# Tuning a nanobody against an Alteromonadales porin

The target is a porin from Alteromonadales, or possibly one domain of it.

Target sequence: MKKHAFLLGLSLLSSTVLADNYNTQVDFDYLTVDDFDIIKLEGTYYFDSVTTDNTAWAEAAFMGRNNSASVSYLDFDGAAYALTLGGDYFYNDIFVGLDVTYTDTDYGSSDTNVSGEVGYFFAQNWLVSISGNDEDFSDSLALNTKYIATLADEAFINLEASFLNDDNDFTAAADYYWTAQSSVGVDLSTEDGYNFGLSAQHFFTPAISARLGYMSLDDDDAIVIGLSGRF

Starting nanobody, numbered sequentially along the chain: QVQLVESGGGLVQPGGSLRLSCAASGISFTILISGWYRQAPGKQRELVARSISEDNIYYADSVKGRFTISRDNDKSTVYLQMNSLKPEDTAVYYCNILYTYSGSLRVHESWGQGTQVTVSS

In silico complex, binder last:
């Protein structure tokens, strides 16, 4: 990743003013909880151009079923870091996802984790999948679904749910797009240690967006701020 | 889901030592913050020690110099070494962690069931 400084982002913005298509996305996220800070930087490359026509802009790569490769870096307040290589592959109505994560900690250990997902589109906008993890395949199994509805010309809703084999936990999320560029969302979970999340996202241009998030935990709250660039 | 199991509590004479252990079990998680809390009968739960990193550790004034928090991420275990114990240290001790799963920004919080520490002659 080269030269994605603040001033360079302004230059890229002017070069994309006429086109909604993109092949690359860079994401920056900052999370803070109880004086602990997490930074995430992610780059995603789409092998075919992603179009934003007739969809919520944030959901464009899913709706277009765009094959991708990604790399992300997480820094856990200097105490650990994680590096993830990921790939998403779509062929006809089949989805396959794979992530390999390397984590290294300040207290002297490293771990490599492999997770995968296989799914089927029961409609253009409805994916059902099964996911799992190599560290405990049976307990890590989850059944997932994602559905995007068009409510009006530029209004959409994204619905997601997962059933987790571990402790039979359930998660659900909904994102409401009152325009193609703007959304608010909520997520809920029966998993211990997480109550609910709230989110908002807005594209200032086809190339630049921001996110704000809130997580309610048992005795703590987390705040998330994010920025994304497309080109 | 991460579960916490505390051990190492018990009965000890004043001036004695105990080492509490908190073993975390789960799939592909990273401990972000670890801590020990305690609650004596009729009192509110209070923070005893908290660790973000080897260089960022907090201790309550009442235990500073006597207690040491540490962790072993290879074993996913958090420790509290308690030296020079006093009757005032008598309480149920709870382990607490904030953690995330591999590659995720979603933060989770978990509490142990507690282990009793009793300091009396």
């Amino acid at each position: 990743m080269k030269k994605h400084a603040f001033l360079l982002g302004l230059s890229l913005l002017s070069s994309t003013v006429l086109a909604d298509n993109y092949n690359t996305q860079v994401d920056f996220d900052y999370l803070t909880v109880d004086d602990f800070d997490i930074i995430k930087l992610e780059g995603t490359y789409y092998f075919d151009s992603v179009t934003t026509d007739n969809t919520a802009w944030a959901e464009a790569a899913f709706m277009g079923r765009n094959n991708s490769a990604s790399v992300s870096y997480l820094d856990f307040d200097g105490a650990a870091y994680a590096l993830t290589l990921g790939g998403d592959y779509f062929y006809n109505d089949i989805f396959v996802g794979l992530d390999v994560t390397y984590t290294d900690t300040d207290y002297g250990s490293s771990d490599t984790n492999v997770s995968g997902e296989v799914g089927y589109f029961f409609a253009q906008n409805w994916l059902v999948s099964i996911s799992g993890n190599d560290e405990d395949f049976s307990d890590s199994l989850a059944l997932n679904t994602k559905y995007i509805a068009t409510l009006a010309d530029e209004a959409f809703i994204n619905l997601e749910a997962s059933f987790l084999n571990d402790d039979n936990d359930f998660t659900a999320a909904a994102d409401y797009y009152w325009t193609a560029q703007s959304s608010v969302g909520v997520d809920l979970s029966t998993e211990d240690g997480y109550n609910f999340g709230l989110s908002a996202q807005h594209f200032f241009t086809p190339a630049i967006s921001a996110r704000l998030g809130y997580m309610s935990l048992d005795d703590d709250d987390a705040i998330v701020i994010g920025l994304s660039g497309r080109f | 889901q991460v579960q916490l199991v505390e051990s190492g509590g018990g009965l000890v004479q004043p001036g004695g030592s105990l080492r509490l252990s908190c073993a975390a079990s789960g799939i592909s998680f990273t401990i972000l913050i670890s801590g020990w809390y305690r609650q004596a009968p009729g009192k509110q739960r209070e923070l005893v020690a908290r660790s973000i990193s080897e260089d960022n550790i907090y201790y309550a004034d009442s235990v500073k110099g006597r207690f040491t928090i540490s962790r072993d991420n290879d074993k996913s275990t958090v420790y509290l070494q308690m030296n020079s114990l006093k009757p005032e240290d008598t309480a149920v001790y709870y382990c607490n962690i904030l953690y995330t799963y591999s590659g995720s920004l979603r933060v989770h919080e978990s509490w142990g069931q507690g282990t009793q520490v009793t300091v009396s002659s």

All structures and outcomes here are computed predictions, not laboratory measurements.

Mutant 1. E54F+L98W is predicted to impair binding relative to the starting design. In CDR3, Trp98 keeps the contact with target Val33 and extends to Leu217 and Asp220. However, binder position 54 leaves target Tyr107, and framework Arg45 loses its salt bridge to target Asp219, losses that may outweigh the added packing.

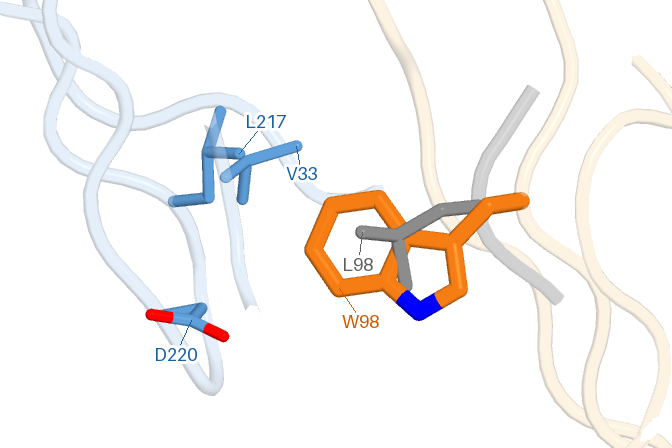
L98W beside target Val33, Leu217 and Asp220, with the old side chain gray, the new one orange and target residues blue. Dashes in these pictures mark polar contacts in a single prediction; a bond that most other predictions lack is treated as absent in the text.

Mutant 2. With E54L+V107Y, the modelled interaction gets much weaker. No reliable structure emerges, so only the old contacts offer clues. Binder Val107 rested against target Leu31 and Leu217, a greasy patch that may accommodate a bulky tyrosine poorly, though the CDR2 replacement could also contribute.

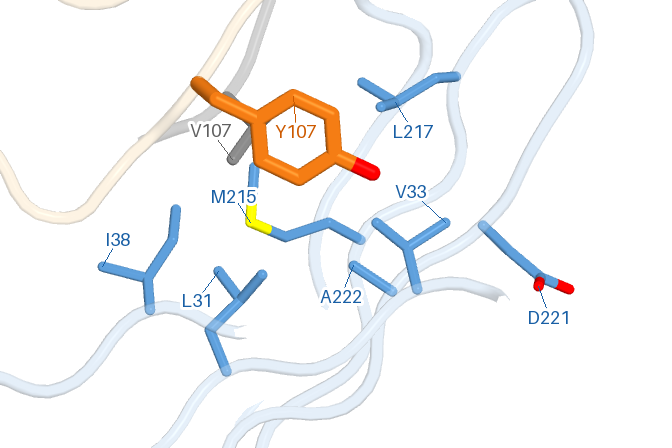
V107Y among target Leu31, Val33, Ile38 and Leu217.

Mutant 3. I27V+T100I+R106Y+V107A is expected to hurt badly, and the nanobody cannot be placed with confidence. Its Arg106 had formed salt bridges with target Asp187 and Glu191, while its Ile27 and Val107 supplied packing. Trimming those side chains while removing the charge may be too much at once.

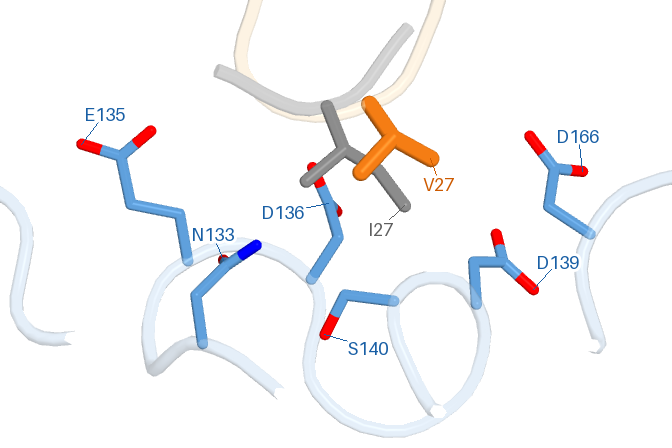
I27V near target Asp136, Asp139 and Ser140.

Mutant 4. I27N+R50K+L105V+R106K weakens the modelled interaction. Binder Lys50 still pairs with target Asp34, but the lysine at 106 fails to reproduce arginine's salt bridges. Where binder Leu105 spanned target Asp29, Leu31, Ile38, Lys40 and Leu74, the shorter valine reaches only Lys40. Even conservative replacements can shed contacts.

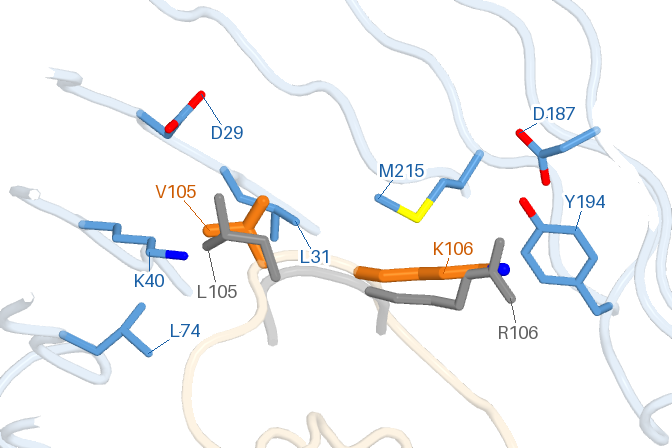
L105V+R106K with target Leu31, Lys40, Asp187 and Tyr194.

Mutant 5. T30D+L98N is predicted to impair binding severely, and leaves no trustworthy pose. Binder Leu98 had lain against target Val33, and Thr30 in CDR1 grazed target Ala80 and Thr103. Losing a hydrophobic contact or bringing an acid toward this acid-rich target could each be costly.

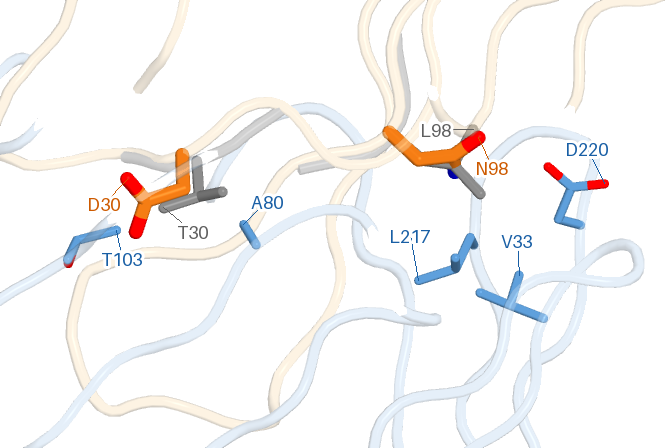
T30D+L98N with target Val33, Ala80 and Thr103.

Mutant 6. I27V+S28G+L98V+L105F is expected to hurt. Binder Phe105 meets the same residues as leucine did, so the cause may lie elsewhere. Glycine gives up the hydrogen bonds from CDR1's Ser28 to target Asn113, Asn133 and Glu135, and binder Val98 falls short of target Val33.

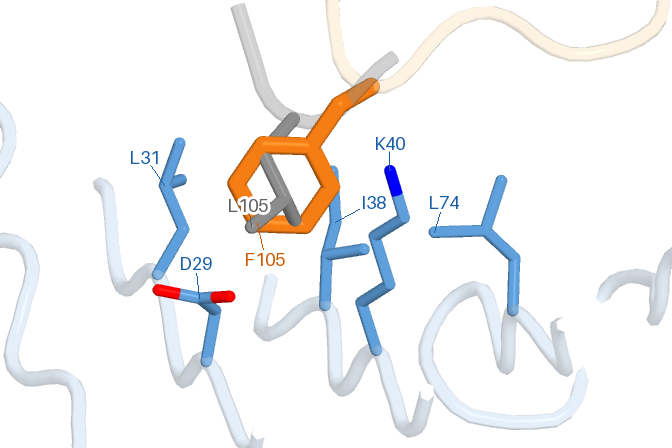
L105F against target Asp29, Leu31, Ile38, Lys40 and Leu74.

Mutant 7. L32W makes the modelled interaction stronger and becomes the running best. Curiously, this CDR1 leucine touched target Phe36 and Phe76, whereas tryptophan has no lasting partner. The benefit may be indirect: binder Ile31 now lies against target Phe76 and Thr103, and binder Tyr37 gains a hydrogen bond to target Asp34.

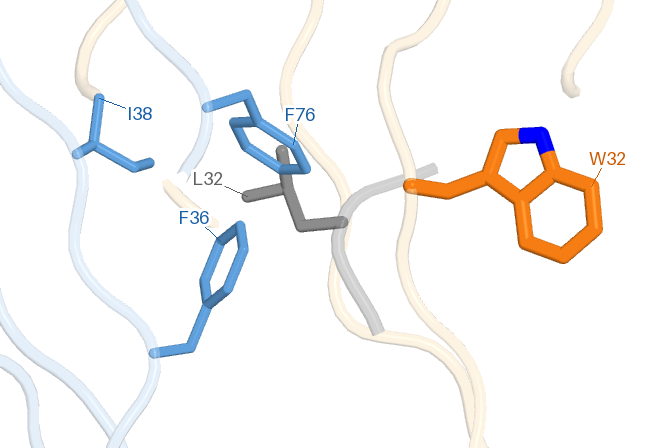
L32W near target Phe36, Ile38 and Phe76.

Mutant 8. S53L+S104Q+R106Y+E109S leaves predicted binding about the same and is not kept. The nanobody shifts, and its position 106 trades salt bridges for packing against target Leu8 and Met215. Binder Ser109 loses glutamate's hydrogen bonds but also removes a negative charge beside target Asp220, so gains and losses may cancel.

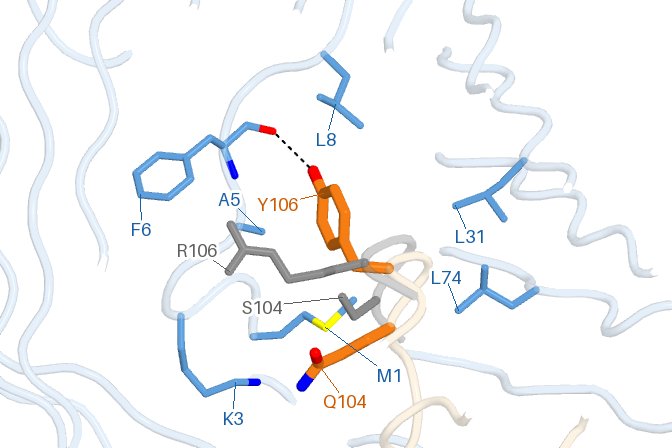
R106Y+S104Q with target Met1, Lys3, Leu8 and Leu74.

Mutant 9. Under W32V+R50H+R106W+E109I, the modelled interaction gets far weaker, with no dependable pose. The replacements remove binder Arg50 and Arg106, which paired with target acids, and put a hydrophobic residue where Glu109 met the target's Asp218 to Asp220 stretch. Their individual effects cannot be separated.

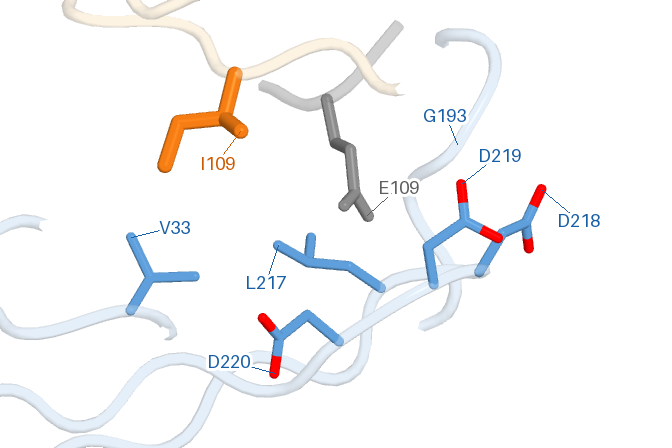
E109I beside target Gly193, Leu217, Asp218, Asp219 and Asp220.

Mutant 10. I31L+R50S+S53Y+H108K is predicted to impair binding. Binder Tyr53 adds packing with target Ala80 and Tyr107, and binder Lys108 forms a salt bridge with target Glu191. These gains apparently fail to cover the losses, which include the bridge from CDR2's Arg50 to target Asp34.

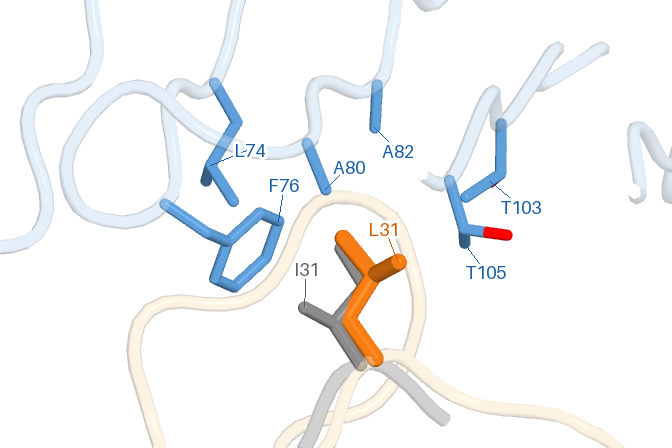
I31L near target Phe76, Ala80 and Thr103.

Mutant 11. R50L alone is expected to hurt. Arginine engaged both the side chain and backbone of target Asp34, while leucine makes no sustained contact. This single replacement suggests that a long, positively charged side chain matters here, and it may partly explain the previous result.

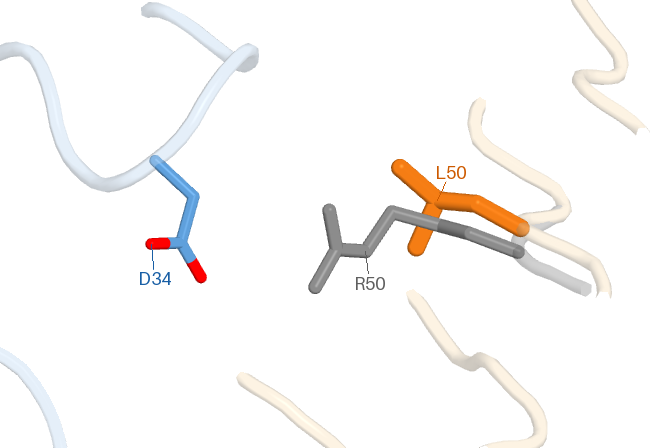
R50L beside target Asp34.

Mutant 12. T100I leaves the modelled interaction essentially unchanged, so the running best stands. In CDR3, isoleucine keeps threonine's contact with target Phe76 and adds Ile38 and Leu74. Binder Gln1 and His108 meanwhile lose packing against target Asp192 and Gly193, respectively, perhaps offsetting the better hydrophobic coverage.

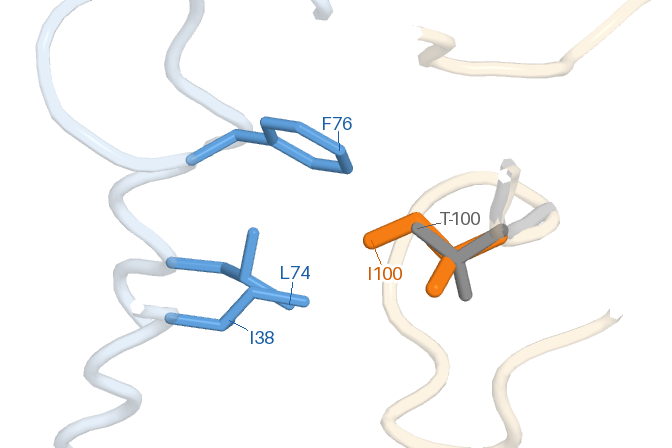
T100I against target Ile38, Leu74 and Phe76.

Mutant 13. I31V+T100K is predicted to impair binding sharply, and the complex has no credible arrangement. Both original binder residues leaned on target Phe76. The oily surroundings of binder position 100 accept threonine or isoleucine but may penalize a buried charge, and shortening Ile31 could add to the cost.

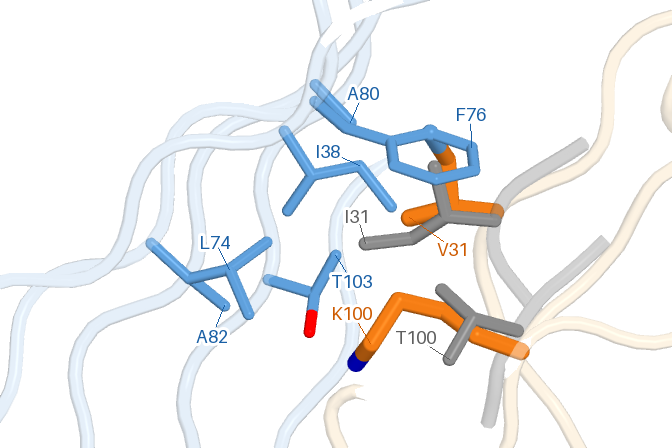
I31V+T100K among target Ile38, Leu74, Phe76, Ala80 and Thr103.

Mutant 14. Y58D+E109N is predicted to improve binding, and both replacements join L32W in the running best. Binder position 58 has no stable target contact before or after. Binder Asn109 keeps hydrogen bonds to the backbone of target Gly193 and Asp218 while dropping the negative charge near Asp220. Relief of repulsion is a plausible explanation, although E109N is never tested alone.

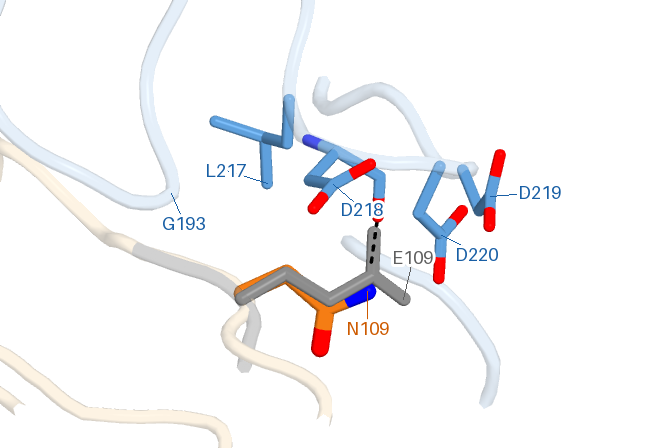
E109N with target Gly193, Leu217, Asp218, Asp219 and Asp220.

Mutant 15. The modelled interaction gets weaker with D55E+V107W. Binder Trp107 retains target Leu31 and Leu217 and also reaches Val33, Ile38 and Phe76, while binder Glu55 finds no steady partner. Elsewhere, binder Arg50 loses a recently gained bridge to target Asp35, and binder Leu98 leaves target Phe36. The large ring may disturb the surrounding fit.

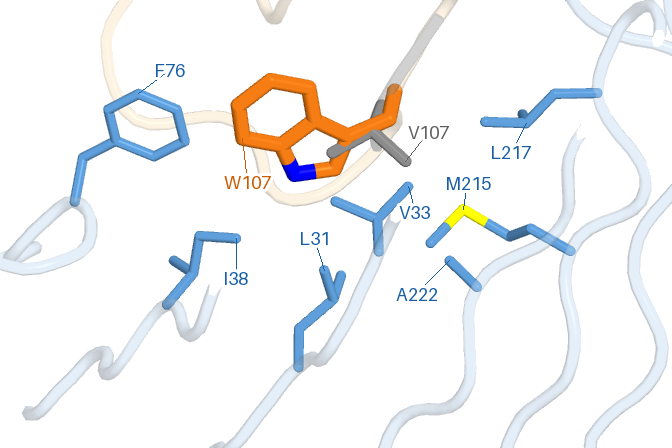
V107W among target Leu31, Val33, Ile38, Phe76 and Leu217.

Mutant 16. T30L+W32L+Y99W+H108Y is expected to help, and the whole set is carried forward. In CDR1, Leu30 gains packing against target Phe76 and Thr103, and the restored Leu32 again meets target Phe36 and Phe76. In CDR3, Tyr108 hydrogen-bonds to target Glu191, whereas Trp99 only brushes target Asp192, losing tyrosine's hydrogen bond. Better coverage of the aromatic patch may contribute, but no single replacement can claim the gain.

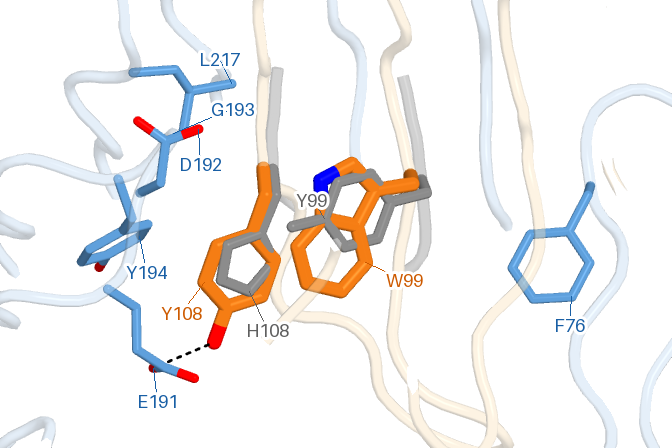
H108Y+Y99W near target Glu191, Asp192, Gly193 and Tyr194.

Mutant 17. L32V+S51Q+Y101G+S104K greatly weakens the modelled interaction. Binder Val32 holds target Phe36 but no longer reaches Phe76. Replacing binder Tyr101 removes a hydrogen bond to target Glu191, and glycine may also loosen CDR3. Binder positions 51 and 104 make little contact either way, so their part is unclear.

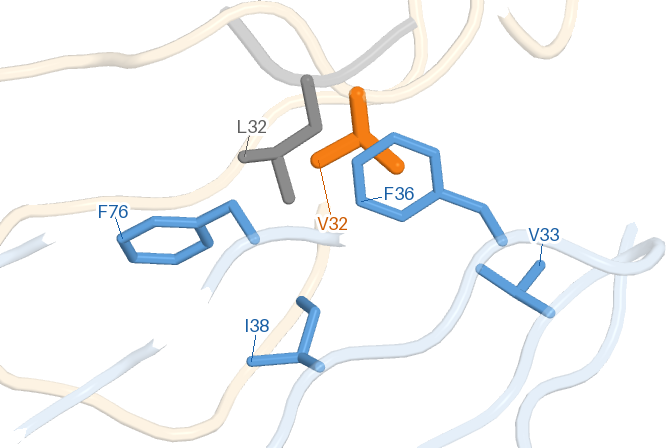
L32V beside target Val33, Phe36, Ile38 and Phe76.

The best design overall is mutant 16, which differs from the start by T30L+Y58D+Y99W+H108Y+E109N. It is predicted to bind far better than the starting nanobody, with a confidently modelled interface.

Final sequence: QVQLVESGGGLVQPGGSLRLSCAASGISFLILISGWYRQAPGKQRELVARSISEDNIDYADSVKGRFTISRDNDKSTVYLQMNSLKPEDTAVYYCNILWTYSGSLRVYNSWGQGTQVTVSS

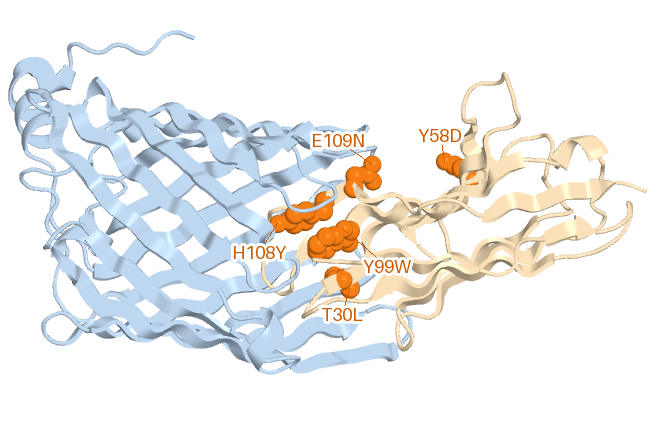
The final complex, with the target pale blue, the binder pale orange and side chains that differ from the start as orange spheres.

The predictions favor a binder that covers this target's hydrophobic patches with well-fitted side chains and offers polar partners to its many acids. Leucines at binder positions 30 and 32, together with Ile33 and Ile52, cover the patch around target Phe36 and Phe76, although tryptophan at 32 is preferred in the starting background. Binder Leu98, Leu105 and Val107 supply medium-sized aliphatic groups for target Leu31, Val33, Ile38 and Leu217.

Among polar contacts, the clearest case is binder Arg50 against target Asp34. The favored design also pairs its Arg45 and Arg106 with target Asp219 and Asp187, though tyrosine at 106 is tolerated in one shifted pose. It uses neutral hydrogen-bonding side chains as well: binder Ser28 for target Asn113 and Asn133, binder Tyr101 and Tyr108 for target Glu191, and binder Asn109 for the backbone of target Asp218.

The predictions argue against removing the charge at binder position 50. More tentatively, because these replacements come in groups, they disfavor acids at 30 or 109, lysine at 100, glycine at 28 or 101, large rings at 98 or 107, and shortening the leucines at 32, 98 or 105 to valine.